Target, a bacterial DUF985 domain-containing protein: MKEDRARSQDRKAKEIHPDTKAIIEHYQFQRLPVESTLYVSTYRSGVKTLEGGPLSTAMIGLYSDSPESLSLFHRLTADEVWHFYGGDPLKLVLLYPDGSSEDITMGNDFVKGQLVQFVVPAGVWQAGYMVPGGRYSLFGCTMAPGFTGSCFEAGTTDELLKKYPQRSEEIIRLSVRGIREKMPDGFSG

Starting minibinder: SINIFELSYDEFEDLVDEISDDIFDEMEDLIINADPDDFDDLIDFYLFIVKADYYGGDDFFDDDELDELRDLKRELKAAIIRVIR

Computed backbone of the complex, before any changes:
């Protein structure tokens, strides 16, 4: 009974779009620990802050449905600037300390209000994914002070559901279960 | 637990082929009887439905089954919220 309509949807998410395959080969993306995003680190300042981390960092990331790439809920101790570079639109889901939430759509369609740049403030829970039906979303993230493993905190399903029940569908999909995970020892981005 | 989001289409199809015809009754029984120890099982069933929708639910289920899955997804979410401490 499961196959009656299978053939009518030729470009289902199960196939890797040729454009997606090509851009992954070009950048040689790797998986971010915990967060699972396909990314490549492009810059870490040799200049240090007083706390010993890099003054700034930059990375390029990719979302896609196949291979699956998205960002699970996490928060950072510093502001993160998102830069949309191309491809199909992505969505950010933001959970604010006051209990409120917001969706941000990044992309190039300015008439629809899509943004090419957006700041996620320190302490805001964030998750992200490509708007369904696209090939890929190409973006960058910059931070000053720069990313270190110690700035990262994963959002767990039970903790986030208790505070943000209005976003339960996204939280169930985009959070980790169990003990709050940290970046592996020595991970610098 | 099994990470259902890591399953390919073919792996998910194999999972659906191996699931018994009474999976809908299993979900309903879990929803009715759930306690906090069932949290992960509730999440797994919810994500199963999400993954089926992601891969095109009508590839795997008929219209009546899809209607039932939509109802079960809502009930699973309510049960998840209910068992959270």
């Amino acid at each position: 009974m499961k196959e009656d309509r299978a053939r009518s949807q030729d470009r289902k998410a199960k196939e890797i779009h040729p454009d997606t395959k090509a851009i992954i080969e070009h950048y040689q993306f790797q998986r971010l620990p915990v967060e699972s995003t396909l990314y490549v680190s492009t810059y870490r300042s040799g200049v240090k802050t007083l706390e010993g981390g890099p003054l700034s960092t930059a990375m390029i990331g990719l979302y896609s449905d196949s291979p699956e790439s998205l960002s699970l809920f996490h928060r950072l101790t510093a502001d993160e600037v998102w830069h949309f570079y191309g491809g199909d639109p992505l969505k950010l889901v933001l959970l604010y300390p006051d209990g409120s939430s917001e969706d941000i759509t990044m992309g190039n369609d300015f008439v629809k209000g899509q943004l090419v740049q957006f700041v996620v403030p320190a302490g805001v829970w964030q998750a992200g994914y490509m708007v369904p039906g696209g090939r890929y979303s190409l973006f960058g993230c910059t931070m000053a002070p720069g990313f270190t493993g110690s700035c990262f905190e994963a959002g767990t399903t039970d903790e986030l559901l208790k505070k943000y029940p209005q976003r339960s569908e996204e939280i169930i999909r985009l959070s980790v279960r169990g003990i709050r995970e940290k970046m592996p020892d020595g991970f610098s981005g | 637990s099994i990470n259902i989001f890591e399953l390919s289409y073919d792996e998910f199809e194999d999972l659906v082929d191996e699931i018994s015809d009474d999976i809908f009754d299993e979900m309903e029984d879990l929803i009715i009887n759930a306690d906090p120890d069932d949290f992960d099982d509730l999440i797994d069933f919810y994500l199963f439905i999400v993954k089926a929708d992601y891969y095109g639910g009508d590839d795997f289920f008929d219209d009546d089954e899809l209607d039932e899955l939509r109802d079960l997804k809502r009930e699973l979410k309510a049960a998840i919220i209910r068992v959270i401490r």

All structures, and all gains, losses and neutral effects, were computed rather than measured.

## Trial 1

Where Ile43Trp/Asp58Trp/Asp59Gln/Lys77Leu was introduced, the binder's predicted affinity fell far below that of the starting design, which remained the current lead. Binder Ile43 in helix 3 had rested against target Ile172 and Arg177. Loop residues Asp58 and Asp59 and helix 4 residue Lys77 had formed salt bridges with target Arg5, Lys12 and Glu169, respectively. The variant could not be placed reliably, so crowding by tryptophan and loss of charge pairing were only possible explanations.

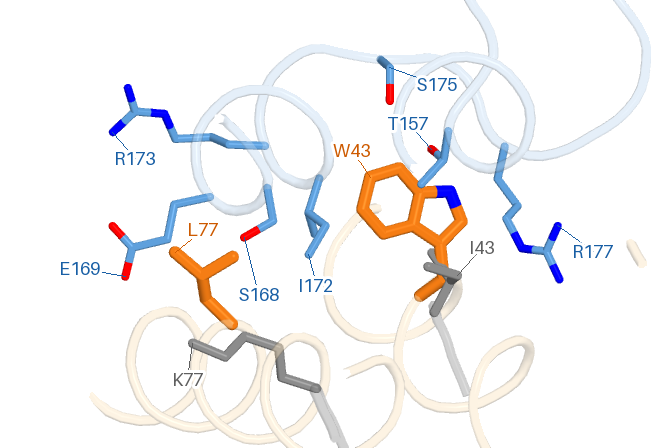
Ile43Trp and Lys77Leu near target Glu169, Ile172 and Arg177, with old side chains gray, new ones orange and target residues blue. In every panel, a dashed line is a polar contact in that particular model; the text counts only contacts that most of the models share.

## Trial 2

With Tyr55Asp/Asp62Trp, the complex was predicted to be less stable than that of the current lead. Binder Tyr55 in helix 3 had only grazed target Lys12 to Lys14, and loop residue Asp62 had grazed target Met1. These marginal contacts did not explain the decline, and the variant's binding mode was uncertain.

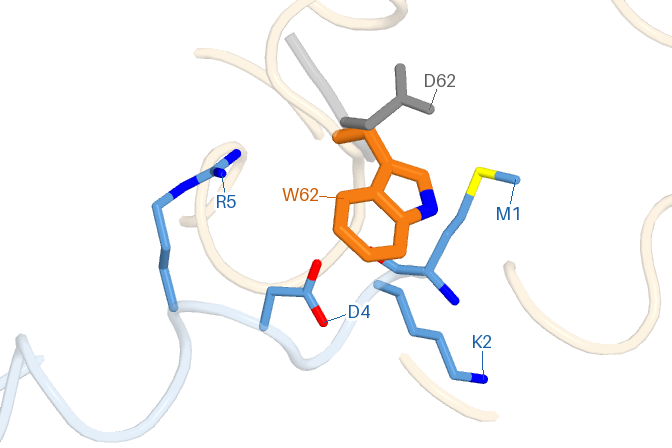
Asp62Trp near target Met1 and Arg5, with the variant overlaid on the earlier pose.

## Trial 3

The binder was changed by Asp40Glu/Arg85Trp, with essentially no net effect on predicted binding, and the pair was not kept. In helix 3, Glu40 preserved the salt bridge to target Arg177 but lost the backbone hydrogen bond. Terminal Trp85 lay against target Lys162, whereas arginine had lacked a steady partner. The binder also shifted, separating its Asp58 from target Arg5, so gains and losses may have cancelled.

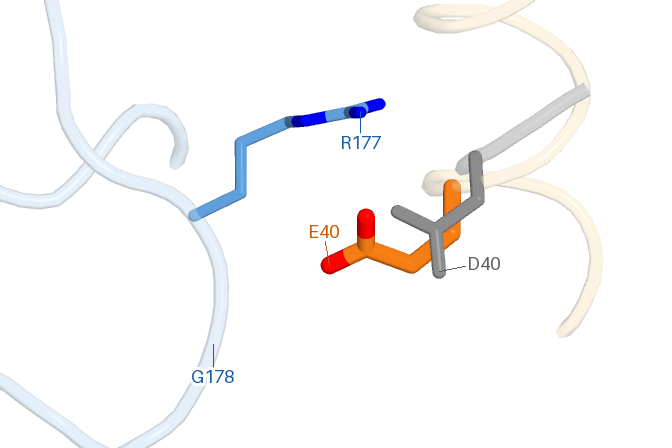
Asp40Glu beside target Arg177 and Gly178.

## Trial 4

Tyr9Ser/Phe60Asn was roughly neutral for predicted binding and was not retained. In helix 1, the small Ser9 gave up tyrosine's packing against target Lys14, while loop position 60 lost only a faint contact with target Met1. The binder moved, and its Glu13 and Asp59 paired with target Arg11. This perhaps offset the loss of its Tyr54 hydrogen bond to target Asp65 and its Asp58 salt bridge to target Arg5.

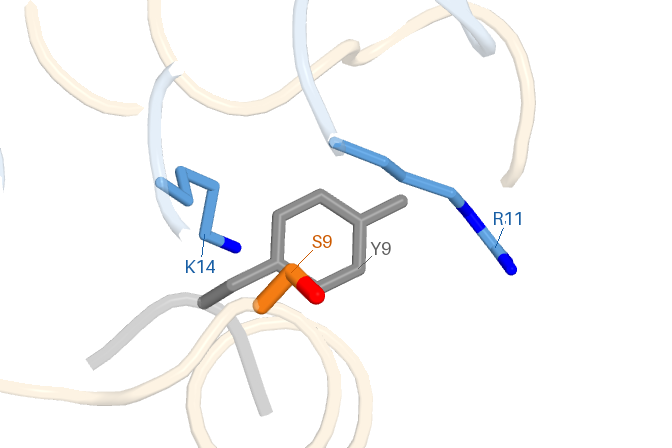
Tyr9Ser near target Arg11 and Lys14.

## Trial 5

Where Phe5His/Asp44Thr/Tyr55Leu/Arg85Leu was made, predicted affinity dropped, and the current lead stood. Binder loop residue Phe5 had packed against target Glu68 and Arg173, and Asp44 in helix 3 had paired with target Arg177. Positions 55 and 85 had made little contact. No dependable pose emerged, but neutral threonine could not have kept the salt bridge, which may have contributed.

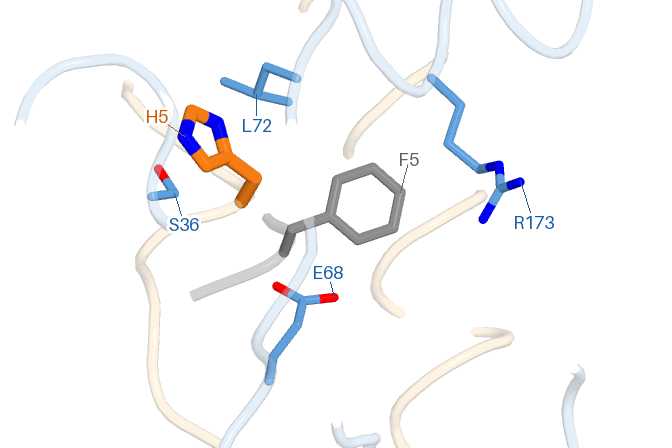
Phe5His near target Glu68 and Arg173.

## Trial 6

Once the binder acquired Phe5Asn/Tyr9Thr/Leu47Asn/Asp59Phe, the modelled complex was less stable, and the set was dropped. Smaller polar side chains replaced binder Phe5, Tyr9 and Leu47, the last of which had extended from helix 3 onto target Ile172 and Arg173. Asp59Phe removed the charge that paired with target Lys12. Reduced nonpolar packing was a plausible cause, although the new contacts could not be established.

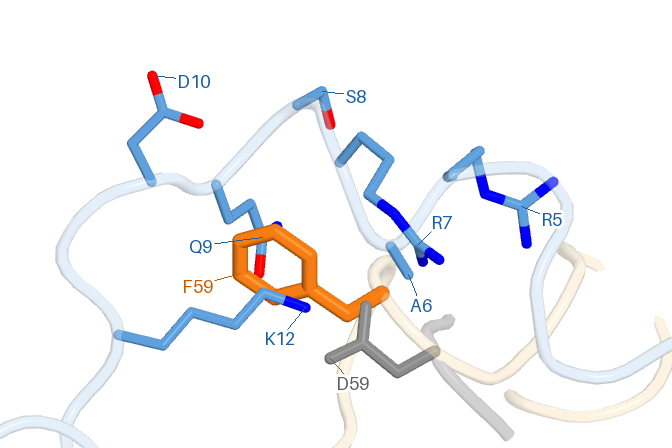
Asp59Phe near target Arg5 and Lys12, with the variant superimposed on the earlier pose.

## Trial 7

The binder received Phe39Ile/Lys51Arg, and a predicted impairment of binding followed, so neither was kept. In helix 3, Phe39 had lain against target Thr157 and Asp158, and Lys51 had formed a salt bridge with target Glu68. Both substitutions conserved general chemistry, suggesting that shape mattered at one position or both, but the variant's placement was too uncertain to tell.

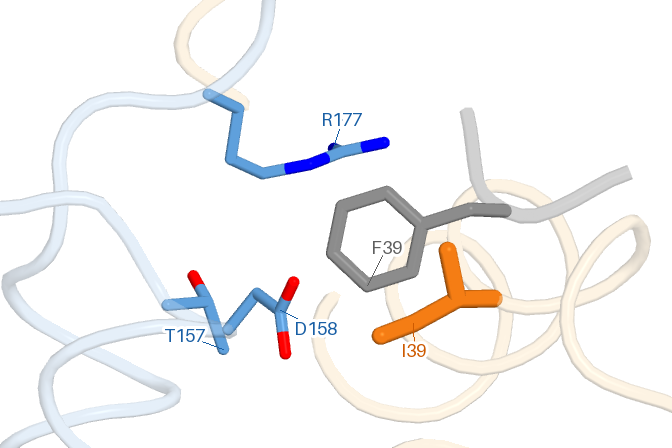
Phe39Ile near target Thr157, Asp158 and Arg177.

## Trial 8

Phe5Gln/Asp62Glu/Ile84Val was favorable for predicted binding, and the variant became the current lead. Binder Gln5 exchanged aromatic packing for a hydrogen bond to the backbone of target Arg173. In helix 4, the smaller Val84 kept contact with target Leu161 and Lys162 and added Asp158, while binder Glu62 had no steady partner.

The pose shifted, bringing binder Ile81 against target Ser168 and breaking the links from binder Tyr54 and Asp58 to target Asp65 and Arg5. The new hydrogen bond or a better seating of helix 4 could have explained the gain.

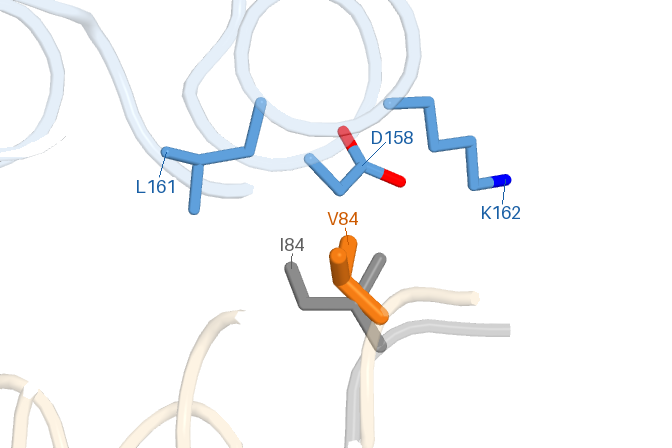
Ile84Val beside target Asp158, Leu161 and Lys162.

## Trial 9

Where Ile43Glu/Val84Trp was introduced, predicted affinity fell steeply, leaving the current lead unchanged. The variant had no reliable bound arrangement. Glutamate would have put a charge where binder Ile43 covered the nonpolar target Ile172, and tryptophan may have been too large for valine's place against target Leu161 and Lys162.

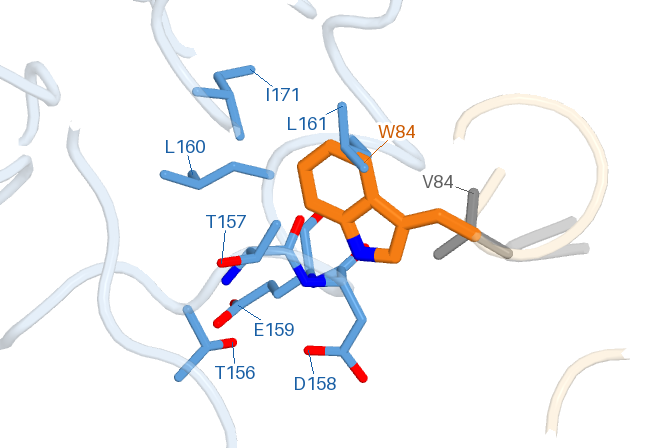
Val84Trp near target Asp158 and Leu161, with the variant overlaid on the earlier pose.

## Trial 10

With Gln5Asp/Tyr9Gln/Tyr46Asp/Asp59His, the complex was expected to be far less stable, and the set was discarded. Binder Tyr46 in helix 3 had packed against target Ile172, and Tyr9 against target Arg11 and Lys12, while Asp59 no longer had a steady contact. Aspartate probably suited neither the nonpolar contact at position 46 nor the backbone hydrogen bond made by Gln5, though no trustworthy pose was available to check this.

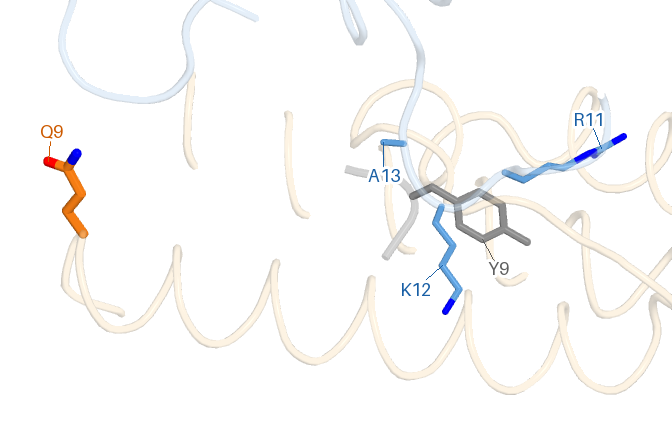
Tyr9Gln near target Arg11 and Lys12, with the variant superimposed on the earlier pose.

## Trial 11

The binder was changed by Val50Asp/Tyr54Ser/Phe61Tyr/Arg85Gln, and predicted binding was enhanced, making this the current lead. In helix 3, Val50 had scarcely reached target Arg173, whereas Asp50 packed against it and formed a salt bridge. The other substituted positions made little or no contact before or after, so the charge pair was the likeliest contributor, although it was not isolated. The gain came even though binder Leu47 lost contact with target Arg173 and binder Lys73 now lay near that like charge.

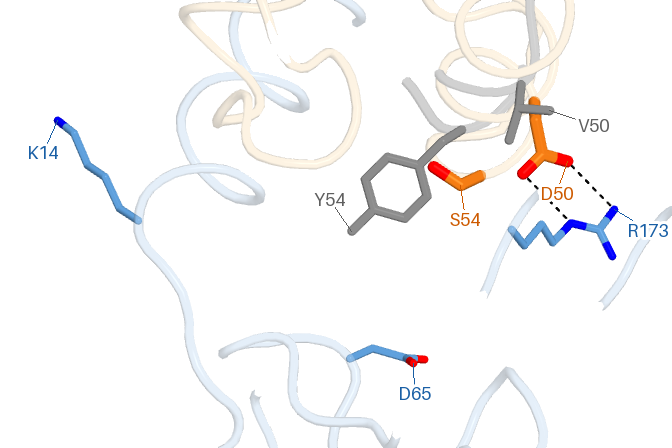
Val50Asp and Tyr54Ser with target Lys14, Asp65 and Arg173.

## Trial 12

Lys77Leu/Ile81Leu was favorable for computed binding, and both substitutions entered the current lead. In helix 4, Leu77 traded a salt bridge with target Glu169 for packing against that residue. Leu81 reached target Leu161 and Pro165 as well as Ser168, and binder Tyr46 gained a hydrogen bond to target Glu169. Broader nonpolar contact and the new hydrogen bond apparently outweighed the lost charge pair. Lys77Leu had also appeared in trial 1, suggesting that the loss there arose from its companions or its different context.

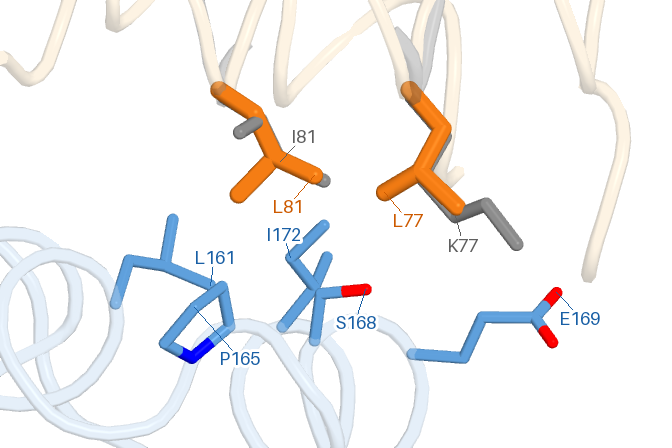
Lys77Leu and Ile81Leu near target Leu161, Pro165, Ser168 and Glu169.

## Trial 13

Where Glu13Trp/Ile43Tyr was made, predicted affinity dropped sharply, and the current lead was retained. Position 13 in helix 1 lost only a glancing contact with target Arg7. Tyr43 kept isoleucine's partners, added target Thr157 and hydrogen-bonded to the backbone of target Ile172. However, the hydrogen bonds from binder Gln5 to target Arg173 and from binder Asp40 to target Arg177 disappeared, as did Asp50's packing against that same Arg173. The larger ring may have gained its contacts at the expense of these others.

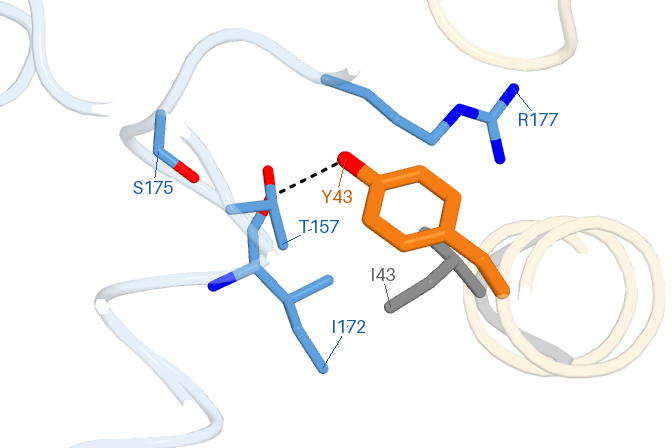
Ile43Tyr among target Thr157, Ile172 and Arg177.

## Trial 14

Once the binder acquired Asp50Met/Arg74Asp/Gln85Arg, the complex was predicted to be less stable, and the set was not carried forward. Met50 still lay against target Arg173 but could not pair with its charge, the most likely source of the decline. Position 74 in helix 4 had no steady contact either way, and position 85 still only brushed target Lys162. The binder also moved, losing its Tyr55 backbone hydrogen bond to target Lys12 and its Leu77 contact with target Glu169.

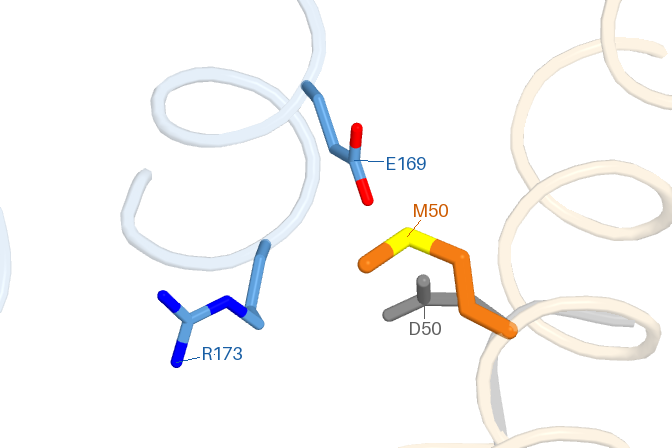
Asp50Met near target Glu169 and Arg173, with the old binder overlaid on the new pose.

## Trial 15

The binder received Tyr9Trp/Asp10Glu/Glu13Ser in helix 1, and predicted binding was impaired, so the current lead stood. Trp9 packed against target Lys12 as tyrosine had, and Ser13 had no steady partner. The longer Glu10 lost aspartate's salt bridge to target Arg11, suggesting that reach mattered as well as charge. Binder Gln5 and Tyr55 also lost their hydrogen bonds, and Asp50 its packing against target Arg173.

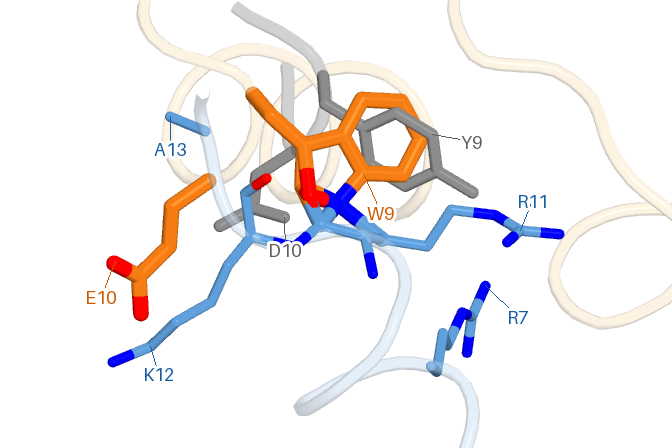
Tyr9Trp and Asp10Glu near target Arg11, Lys12 and Ala13.

## Trial 16

Gln5Met/Asp50Met/Leu77Ala was strongly unfavorable for predicted binding and was not kept. The methionines gave up the hydrogen bond and salt bridge to target Arg173, although Met50 still packed against it. Ala77 appeared too short to reach target Glu169, and in the shifted pose binder Tyr55 lost its bond to target Lys12. The decline exceeded that in trial 14, which shared Asp50Met, suggesting an added cost at position 5, 77 or both.

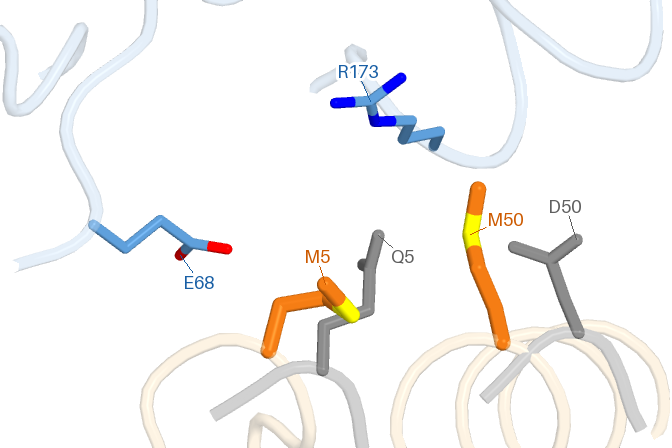
Gln5Met and Asp50Met near target Glu68 and Arg173.

## Final design and target preferences

The best design came from trial 12 and was predicted to bind far better than the start. It carried Phe5Gln/Val50Asp/Tyr54Ser/Phe61Tyr/Asp62Glu/Lys77Leu/Ile81Leu/Ile84Val/Arg85Gln.

Final sequence: SINIQELSYDEFEDLVDEISDDIFDEMEDLIINADPDDFDDLIDFYLFIDKADSYGGDDFYEDDELDELRDLKRELLAAILRVVQ

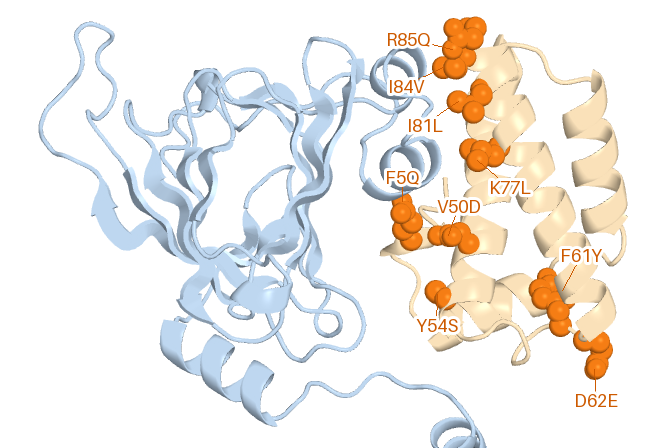
The final complex, with the target pale blue, the binder pale orange and side chains that differ from the start as orange spheres.

The predictions favored a largely nonpolar face on binder helices 3 and 4. Ile43, Tyr46, Leu47 and Ile80 gathered around target Ile172, Phe39, Leu81 and Val84 met target Leu161, and Leu77 lay against target Glu169. Around this face, they favored matched polar groups: Asp40 and Asp44 for target Arg177, Asp50 and Gln5 for the charge and backbone of target Arg173, Tyr46 for target Glu169, and Asp10 for target Arg11.

Because substitutions were always made in groups, preferences at single positions remained inferences. The predictions disfavored variants with an aromatic or acidic residue at binder position 43, small polar residues at 46 or 47, methionine in place of Asp50, alanine at 77 or tryptophan at 84. Overall, they favored medium-sized aliphatic side chains at 43, 77, 81 and 84, bordered by aspartates facing the target's arginines.